A lone tryptophan sits in a loop at the site considered here, on inorganic pyrophosphatase from Pyrococcus horikoshii. The binder is a minibinder of 94 residues. All structures and binding effects are model predictions, and experiments might show otherwise.

Target sequence: MNPFHDLEPGPNVPEVVYALIEIPKGSRNKYELDKETGLLKLDRVLYTPFHYPVDYGIIPRTWYEDGDPFDIMVIMREPTYPLTIIEARPIGLFKMIDSGDKDYKVLAVPVEDPYFKDWKDISDVPKAFLDEIAHFFKRYKELEGKEIIVEGWEGAEAAKREILRAIEMYKEKFGKKE

Starting binder: SLLQEIAREFGIDDPEDIANLREGIRAAAEAVKDDADADEVVQTIIDKGLPNVKDPKRRQFLADYVYQDLIQKLPGYGPLTEENLDSVVDELTQ

Predicted complex (target, then binder):
């Protein structure tokens, strides 16, 4: 089983996608799915005070311009466990350039938590929380020597278009899985 | 707590300064409740309880702790309201 290749991108793409969680909210451990083995590998431990503000992972069967699967952030009230599949509604797109490469990330909410039922677009997210997410990615990467440009946030429609584009990039990279 | 982290980082141990910092954290939580941006939240804490913080590095340290301890907890508390504000502030200042 390799969940990156073996799972569909979602049950109702692009309105609802699967988020395969690598890193639970609150973690300083940066886990990454090893695409060859399908196991989770500890990449590194972040500096204090940096903790992931969201559950963080990938959308299965996607590829992106930075040579990795397309990243997704799921707003959670409580962290999930590594390798959890969350059915997630995209509500926004975080636009960042990491040392010259596009490193955009979907922001989504869990369909199964009714607390978020009315969170449909980036405007439904507290502005300070959007600032926290941007601050987190910019600061921990700058401390690691990366040159980070935050281009800002776009809404749910931009996120959905980028998900569809990432699915096409996967197909171009790996072809149909047969 | 956020109070303890800031007090340690800025060398604050006088009870009056601690009380001022606590009031600054409460004002910052109020600003988050009213959808203020993070720069305004950080500035509110500086204005209320910290001596003249002009050094960008010190401001950045404050921002890092504010983001992690105050703002990151928003989904865990739900929306900040007048009803839950005291409890959130108590937790941040323990």
């Amino acid at each position: 089983m390799n969940p990156f290749h073996d799972l569909e991108p979602g049950p109702n793409v692009p309105e609802v996608v699967y988020a395969l969680i690598e890193i639970p909210k609150g973690s300083r451990n940066k886990y990454e799915l090893d695409k060859e083995t399908g196991l989770l590998k500890l990449d590194r431990v972040l500096y204090t005070p940096f903790h992931y503000p969201v559950d963080y992972g990938i959308i299965p069967r996607t590829w992106y311009e930075d040579g990795d699967p397309f990243d997704i952030m799921v707003i959670m009230r409580e962290p999930t466990y590594p390798l959890t599949i969350i059915e997630a509604r995209p509500i926004g797109l975080f636009k960042m350039i990491d040392s010259g490469d596009k490193d955009y990330k979907v922001l989504a909410v869990p369909v199964e938590d009714p607390y978020f039922k009315d969170w449909k677009d980036i405007s439904d997210v507290p502005k300070a929380f959007l600032d926290e997410i941007a601050h987190f990615f910019k600061r921990y990467k700058e401390l690691e020597g990366k040159e980070i440009i935050v281009e800002g946030w776009e809404g749910a429609e931009a996120a959905k278009r980028e998900i569809l584009r990432a699915i096409e990039m996967y197909k171009e990279k790996f072809g149909k899985k047969e | 707590s956020l109070l303890q982290e800031i007090a340690r980082e800025f060398g604050i141990d006088d009870p009056e300064d601690i009380a001022n910092l606590r009031e600054g954290i409460r004002a910052a939580a109020e600003a988050v409740k009213d959808d203020a941006d993070a720069d305004e939240v950080v500035q509110t804490i500086i204005d209320k309880g910290l001596p003249n913080v002009k050094d960008p590095k010190r401001r950045q340290f404050l921002a890092d702790y504010v983001y992690q301890d105050l703002i990151q907890k928003l989904p865990g508390y739900g929306p900040l309201t007048e009803e839950n504000l005291d409890s959130v502030v108590d937790e941040l200042t323990q």

Each mutant is built on and compared with the baseline, the best design so far. The first baseline is the starting binder, which has no reliable placement on the target.

## Mutant 1

Following A to K at position 38, in the binder's third helix, the predicted complex is just as poor as before. Neither version docks convincingly, so there are no contacts to interpret, and A38 stays.

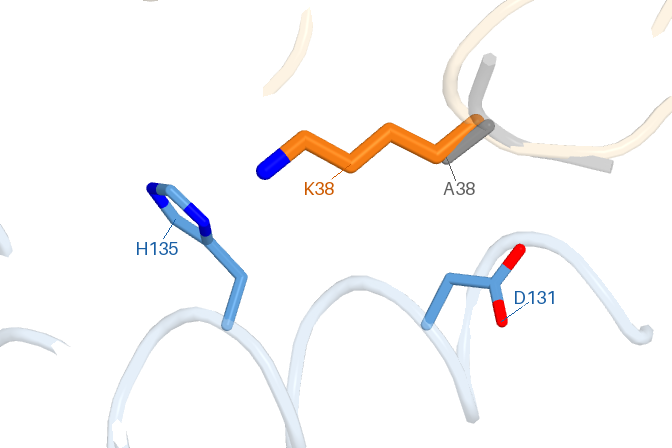
A to K at position 38, with the old side chain gray, the new one orange, and target D131 and H135 blue. The close-ups each come from a single predicted structure, whose polar contacts are dashed; the text follows the consensus of the predictions, so the two can differ.

## Mutant 2

Q to M at position 68, in the fourth helix, leaves an equally poor predicted binder. Trading a polar amide for a hydrophobic side chain still gives no settled position on the target, and Q68 stays.

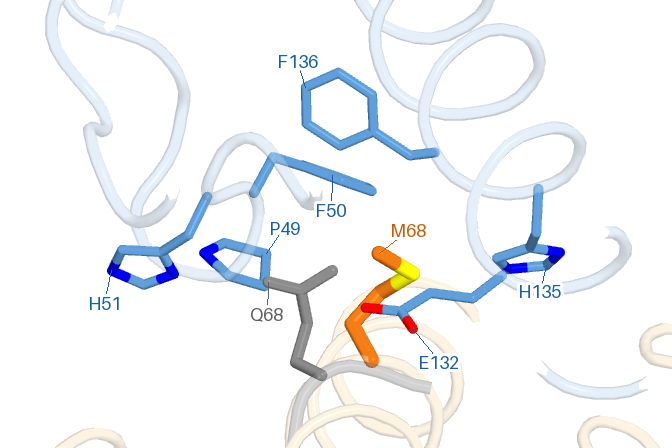
Q to M at position 68, with target residues including H51, E132 and H135.

## Mutant 3

If the binder acquires P to K at position 75, in the fourth helix, the complex is expected to be more stable. A definite binding arrangement now appears: K75 lies against target F129 and forms a salt bridge with target E132, despite the like charge of target K25 nearby. These contacts may help, as may removing a proline from a helix. This mutant becomes the baseline.

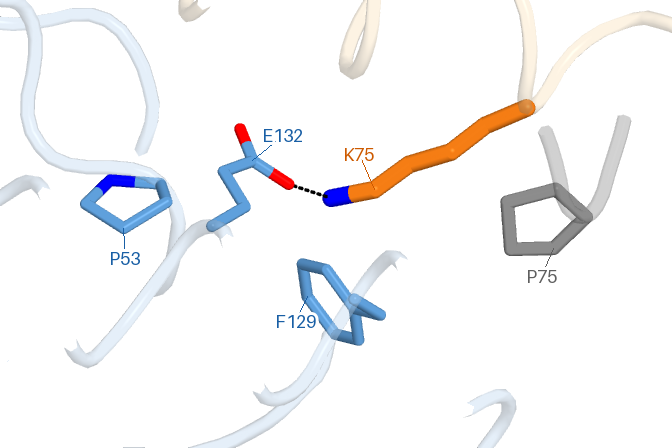
P to K at position 75, the old binder overlaid on the new pose, with target P53, F129 and E132.

## Mutant 4

Predicted binding after Q to L at position 72, in the fourth helix, is about the same. Q72 rests against target E132 and hydrogen bonds to it. Leucine's side chain cannot make that bond, and the mutant's placement is uncertain, so contacts do not explain the tie. Q72 stays.

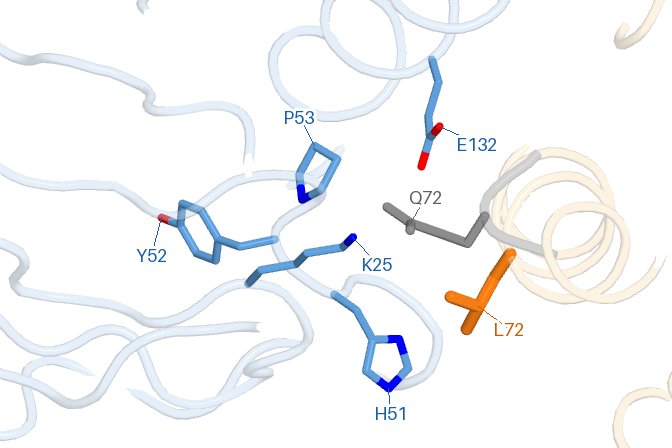
Q to L at position 72, with target residues including H51, P53 and E132.

## Mutant 5

With D to L at position 64, also in the fourth helix, modelled binding is roughly maintained. D64 lies against target F50, H135 and R139, with a hydrogen bond to H135 and a salt bridge to R139. Leucine only grazes these residues and target P49.

Elsewhere, binder Q68 gives up target H135 and the E132 backbone for a hydrogen bond to the target's H51 backbone. The backbone of binder D35 bonds to target K127, and binder A38 meets target H135. These gains may offset the losses, but the baseline keeps D64.

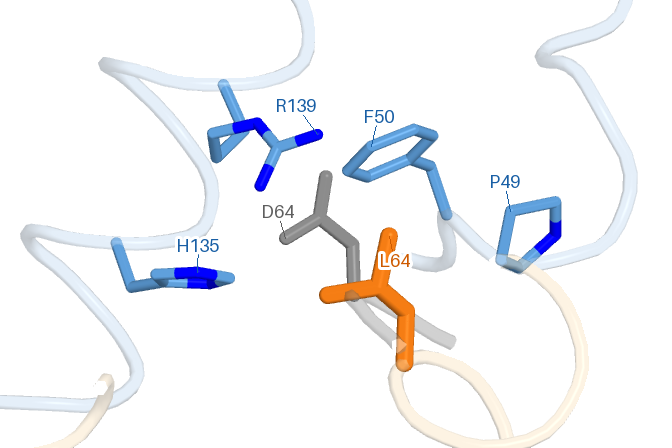
D to L at position 64, with target P49, F50, H135 and R139.

## Mutant 6

What D to H at position 64 does is reduce predicted binding. The charge that pairs with target R139 is gone, and the binder no longer docks reliably. Charge cannot be the whole explanation, since leucine is tolerated; perhaps histidine allows no compensating adjustment. D64 stays.

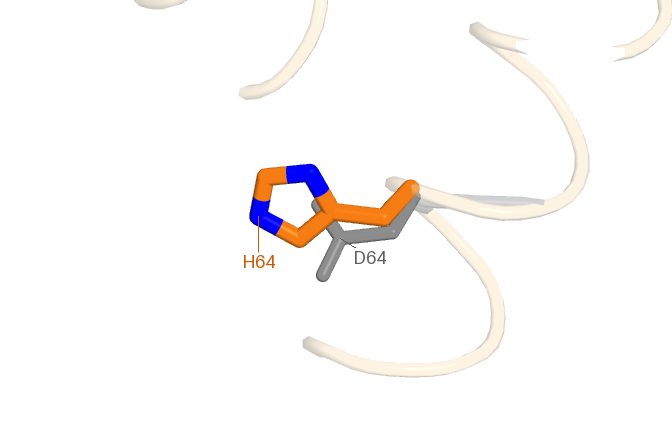
D to H at position 64, the old binder overlaid on the new pose, with no target residue near enough to draw.

## Mutant 7

Following Y to T at position 67, in the fourth helix, the modelled complex is less stable. Y67 lies against target E132 and H135, whereas the mutant has no dependable placement. Threonine is probably too short to cover that surface, and its branching suits helices poorly. Y67 stays.

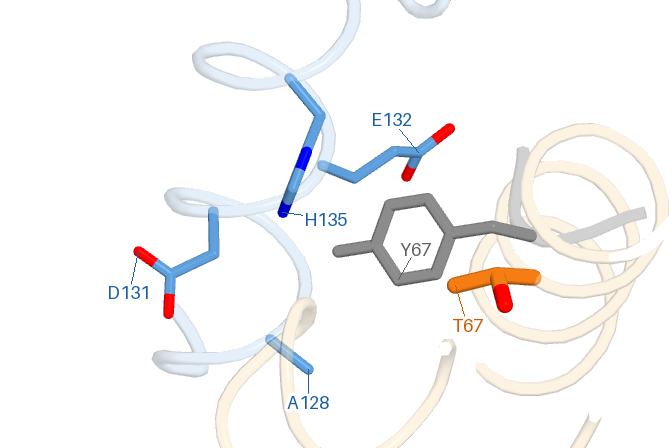
Y to T at position 67, with target A128, D131, E132 and H135.

## Mutant 8

D to L at position 37, in a loop, leaves a weaker predicted binder. D37 forms a salt bridge with target K127, although it also sits near the negative charge of target D131. With leucine the docking becomes uncertain, suggesting that the attraction outweighs the repulsion, or that the loop prefers aspartate. D37 stays.

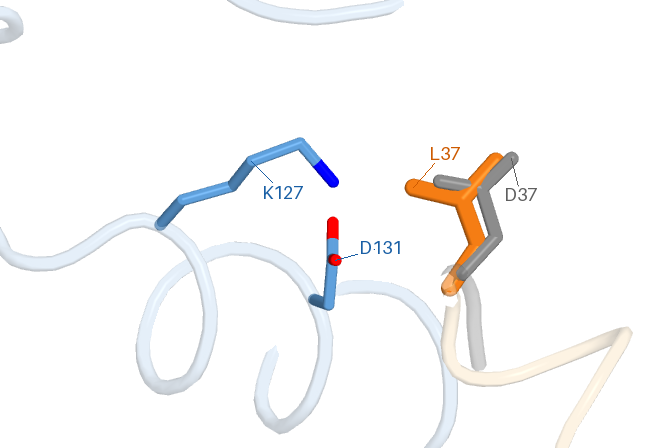
D to L at position 37, with target K127 and D131.

## Mutant 9

Assuming the binder acquires E to Y at position 9, in the first helix, the complex is predicted to be about as stable as before. E9 has no persistent partner in this baseline, while tyrosine touches and hydrogen bonds to target T48. Binder D35 also engages target K127, and binder A38 meets target H135. Added contacts evidently need not improve a design, and E9 stays.

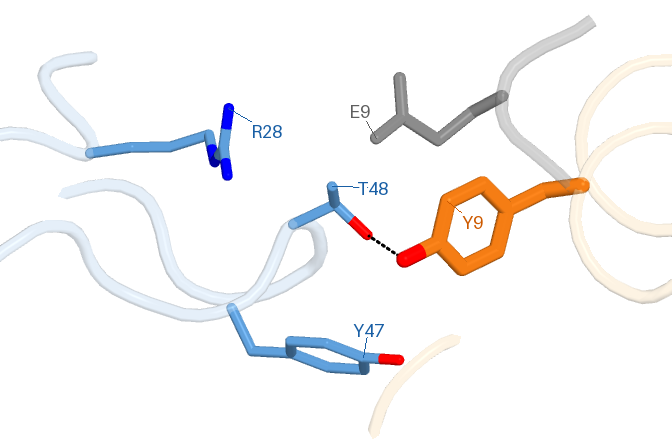
E to Y at position 9, with target R28, Y47 and T48.

## Mutant 10

Computed binding after D to Q at position 64 is weaker. Glutamine can hydrogen bond but cannot replace the salt bridge to target R139, and the mutant finds no clear position. As with histidine, the loss seems to go uncompensated, though the contacts do not show why leucine differs. D64 stays.

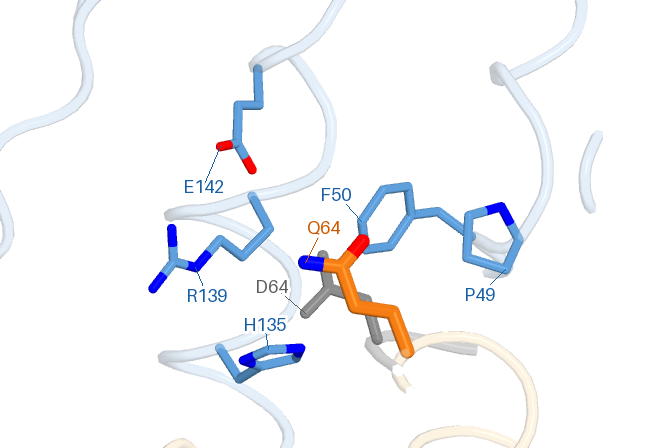
D to Q at position 64, with target residues including F50, H135 and R139.

## Mutant 11

With D to W at position 35, in a loop, binding is expected to fall. D35 only brushes target K127, yet tryptophan leaves the docking unresolved. So faint a contact explains little; the large ring or the lost charge may disturb the loop. D35 stays.

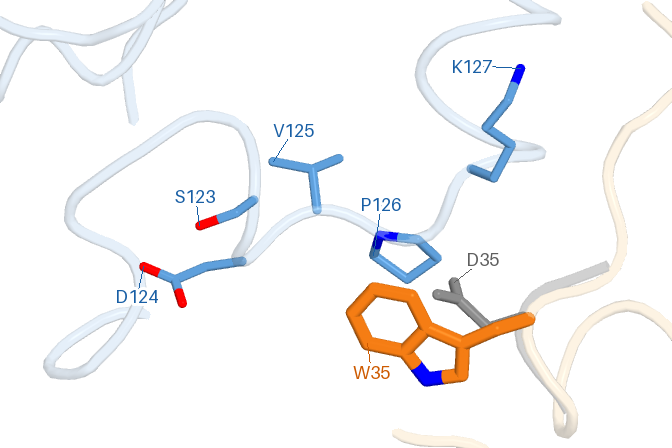
D to W at position 35, the old binder overlaid on the new pose, with target S123 through K127.

## Mutant 12

What D to E at position 69 does is boost predicted binding greatly. In the fourth helix, D69 makes no lasting contact with the target, whereas E69 hydrogen bonds to target H51. The charge is unchanged, so the extra methylene probably supplies useful reach.

Binder I71 also settles against target A128, while binder Q68 lets go of target H135 and the E132 backbone, so the benefit may involve a wider adjustment. This mutant becomes the baseline.

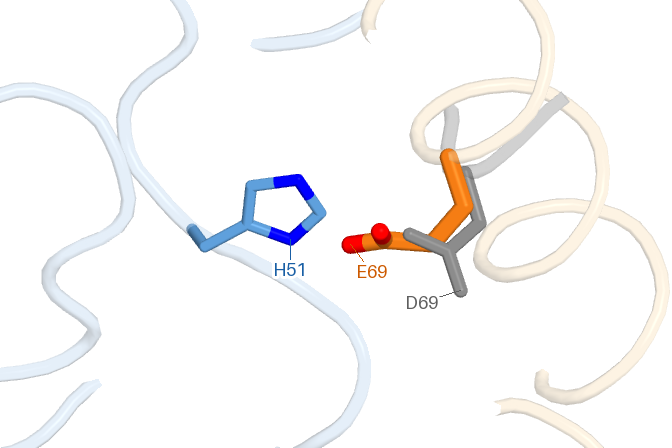
D to E at position 69, with target H51.

## Mutant 13

Following E to Q at position 69, the predicted complex is about equally stable. Glutamine merely skims target H51, without glutamate's hydrogen bond. Comparing aspartate, glutamate and glutamine suggests that length matters more here than charge or that particular bond. E69 stays.

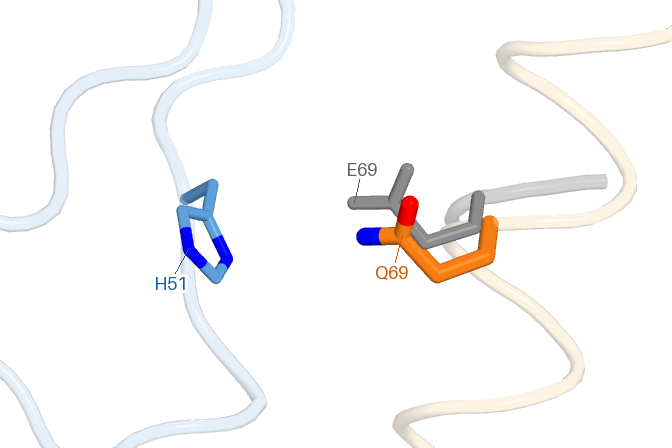
E to Q at position 69, with target H51.

## Mutant 14

F to L at position 61, in the fourth helix, makes a stronger predicted binder. F61 touches target P49, while leucine fits along target T48, P49 and F50. Binder Y65 also reaches target F50, and binder Q68 regains its contact and hydrogen bond with target H135. A smaller hydrophobic side chain may let the helix sit more comfortably against this target loop. L61 joins the baseline.

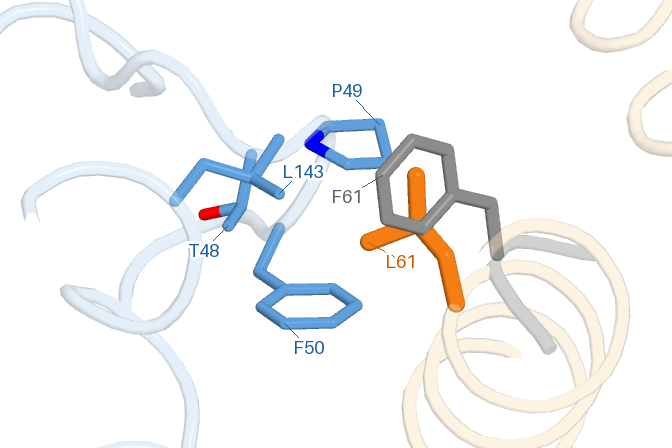
F to L at position 61, with target T48, P49, F50 and L143.

## Mutant 15

Should the binder acquire L to I at position 61, the modelled complex remains about as stable. Isoleucine keeps target P49 but exchanges T48 and F50 for Y47. Hydrogen bonds appear from the binder's A36 backbone to target K127, and from binder Q68 to the target's H51 backbone.

Meanwhile, binder E9 loses a salt bridge with target R28, and binder D64 and Y65 lose their close fit against target H135 and F50, respectively. The changes appear to cancel, and L61 stays.

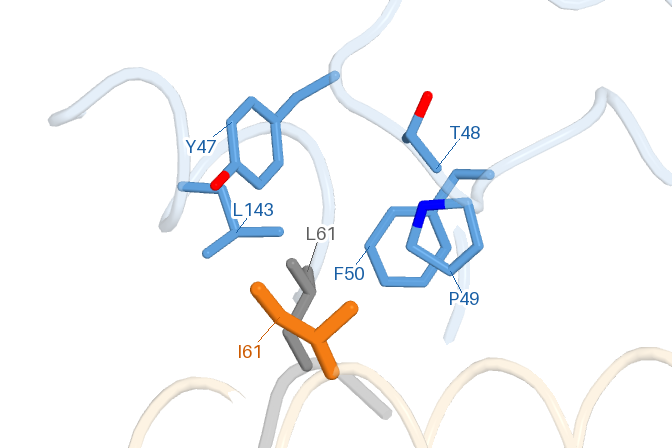
L to I at position 61, with target residues including Y47, T48, P49 and F50.

## Mutant 16

Predicted binding after A to K at position 38, now tested on a docked baseline, is far weaker. A38 lightly touches target D131 and H135, and lysine leaves the binder without a trustworthy placement. There may be too little room for a long side chain, even with an acidic partner nearby. The starting binder presumably hides this cost because it has no settled interface to lose. A38 stays.

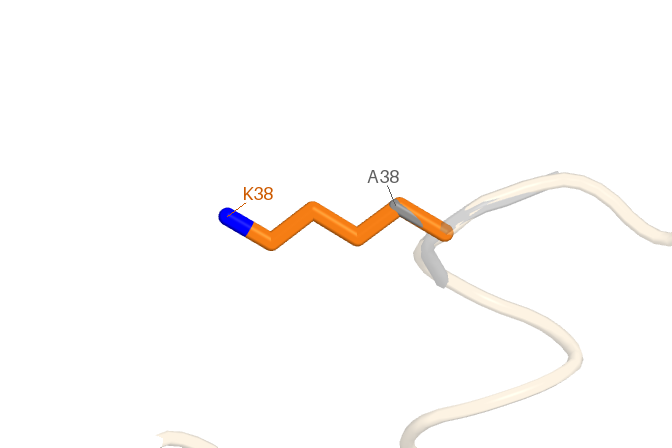
A to K at position 38, the old binder overlaid on the new pose, with no target residue near enough to draw.

## Mutant 17

With K to F at position 75, predicted binding is greatly enhanced. K75 touches target F129 and pairs with target E132, but lies near the positive target K25. Phenylalanine gives up the salt bridge and nestles against target F116, W119 and F129. Joining this aromatic cluster while removing the repulsion plausibly explains the gain.

Binder I71 now meets target F129, and binder Q68 contacts target H51 and bonds to its backbone. Binder L61 loses target T48 and F50, and binder D64 fits less closely against target H135. F75 is carried forward.

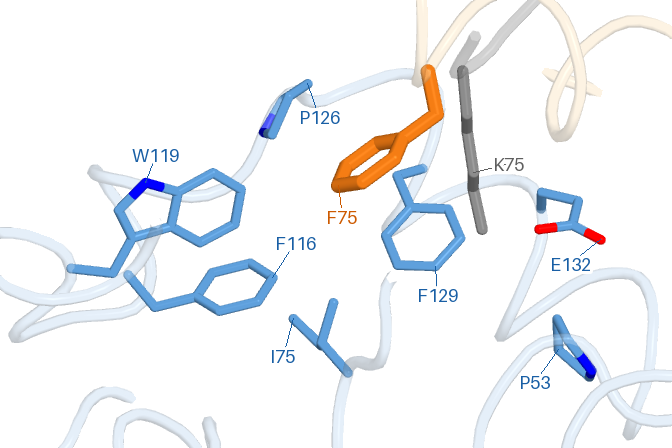
K to F at position 75, with target residues including F116, W119, F129 and E132.

## What the target wants

The best design overall is mutant 17, which combines F to L at position 61, D to E at position 69 and P to F at position 75. It is predicted to bind far better than the start, with a confidently modelled interface.

Final binder: SLLQEIAREFGIDDPEDIANLREGIRAAAEAVKDDADADEVVQTIIDKGLPNVKDPKRRQLLADYVYQELIQKLFGYGPLTEENLDSVVDELTQ

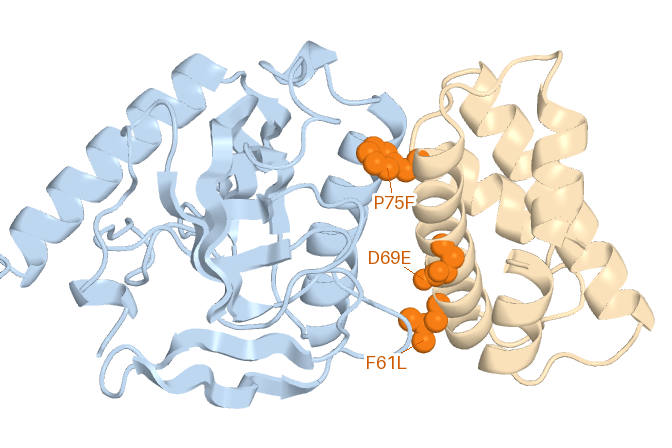
The final complex, with the target pale blue, the binder pale orange, and side chains that differ from the start as orange spheres.

The predictions favor an interface carried by the binder's fourth helix, with hydrophobic contacts flanking a polar middle. On one side, position 75 is best filled by an aromatic ring against target F116, W119 and F129, supported by binder I71 on target A128 and F129. On the other, position 61 prefers leucine or isoleucine to phenylalanine; the final L61 rests on target P49 and L143.

In the middle, the predictions favor glutamate or glutamine at position 69, long enough to reach target H51, and tyrosine at position 67 against target E132 and H135. Aspartate at position 64 suits target H135 and R139, though leucine is tolerated. Binder Q68 and Q72 hydrogen bond to target H51 and E132, respectively, and binder E9 pairs with target R28 from the first helix, but none is shown to be essential.

The predictions argue against histidine or glutamine at binder position 64, threonine at 67, lysine in place of the small A38, and bulky hydrophobic replacements for the loop aspartates at 35 and 37.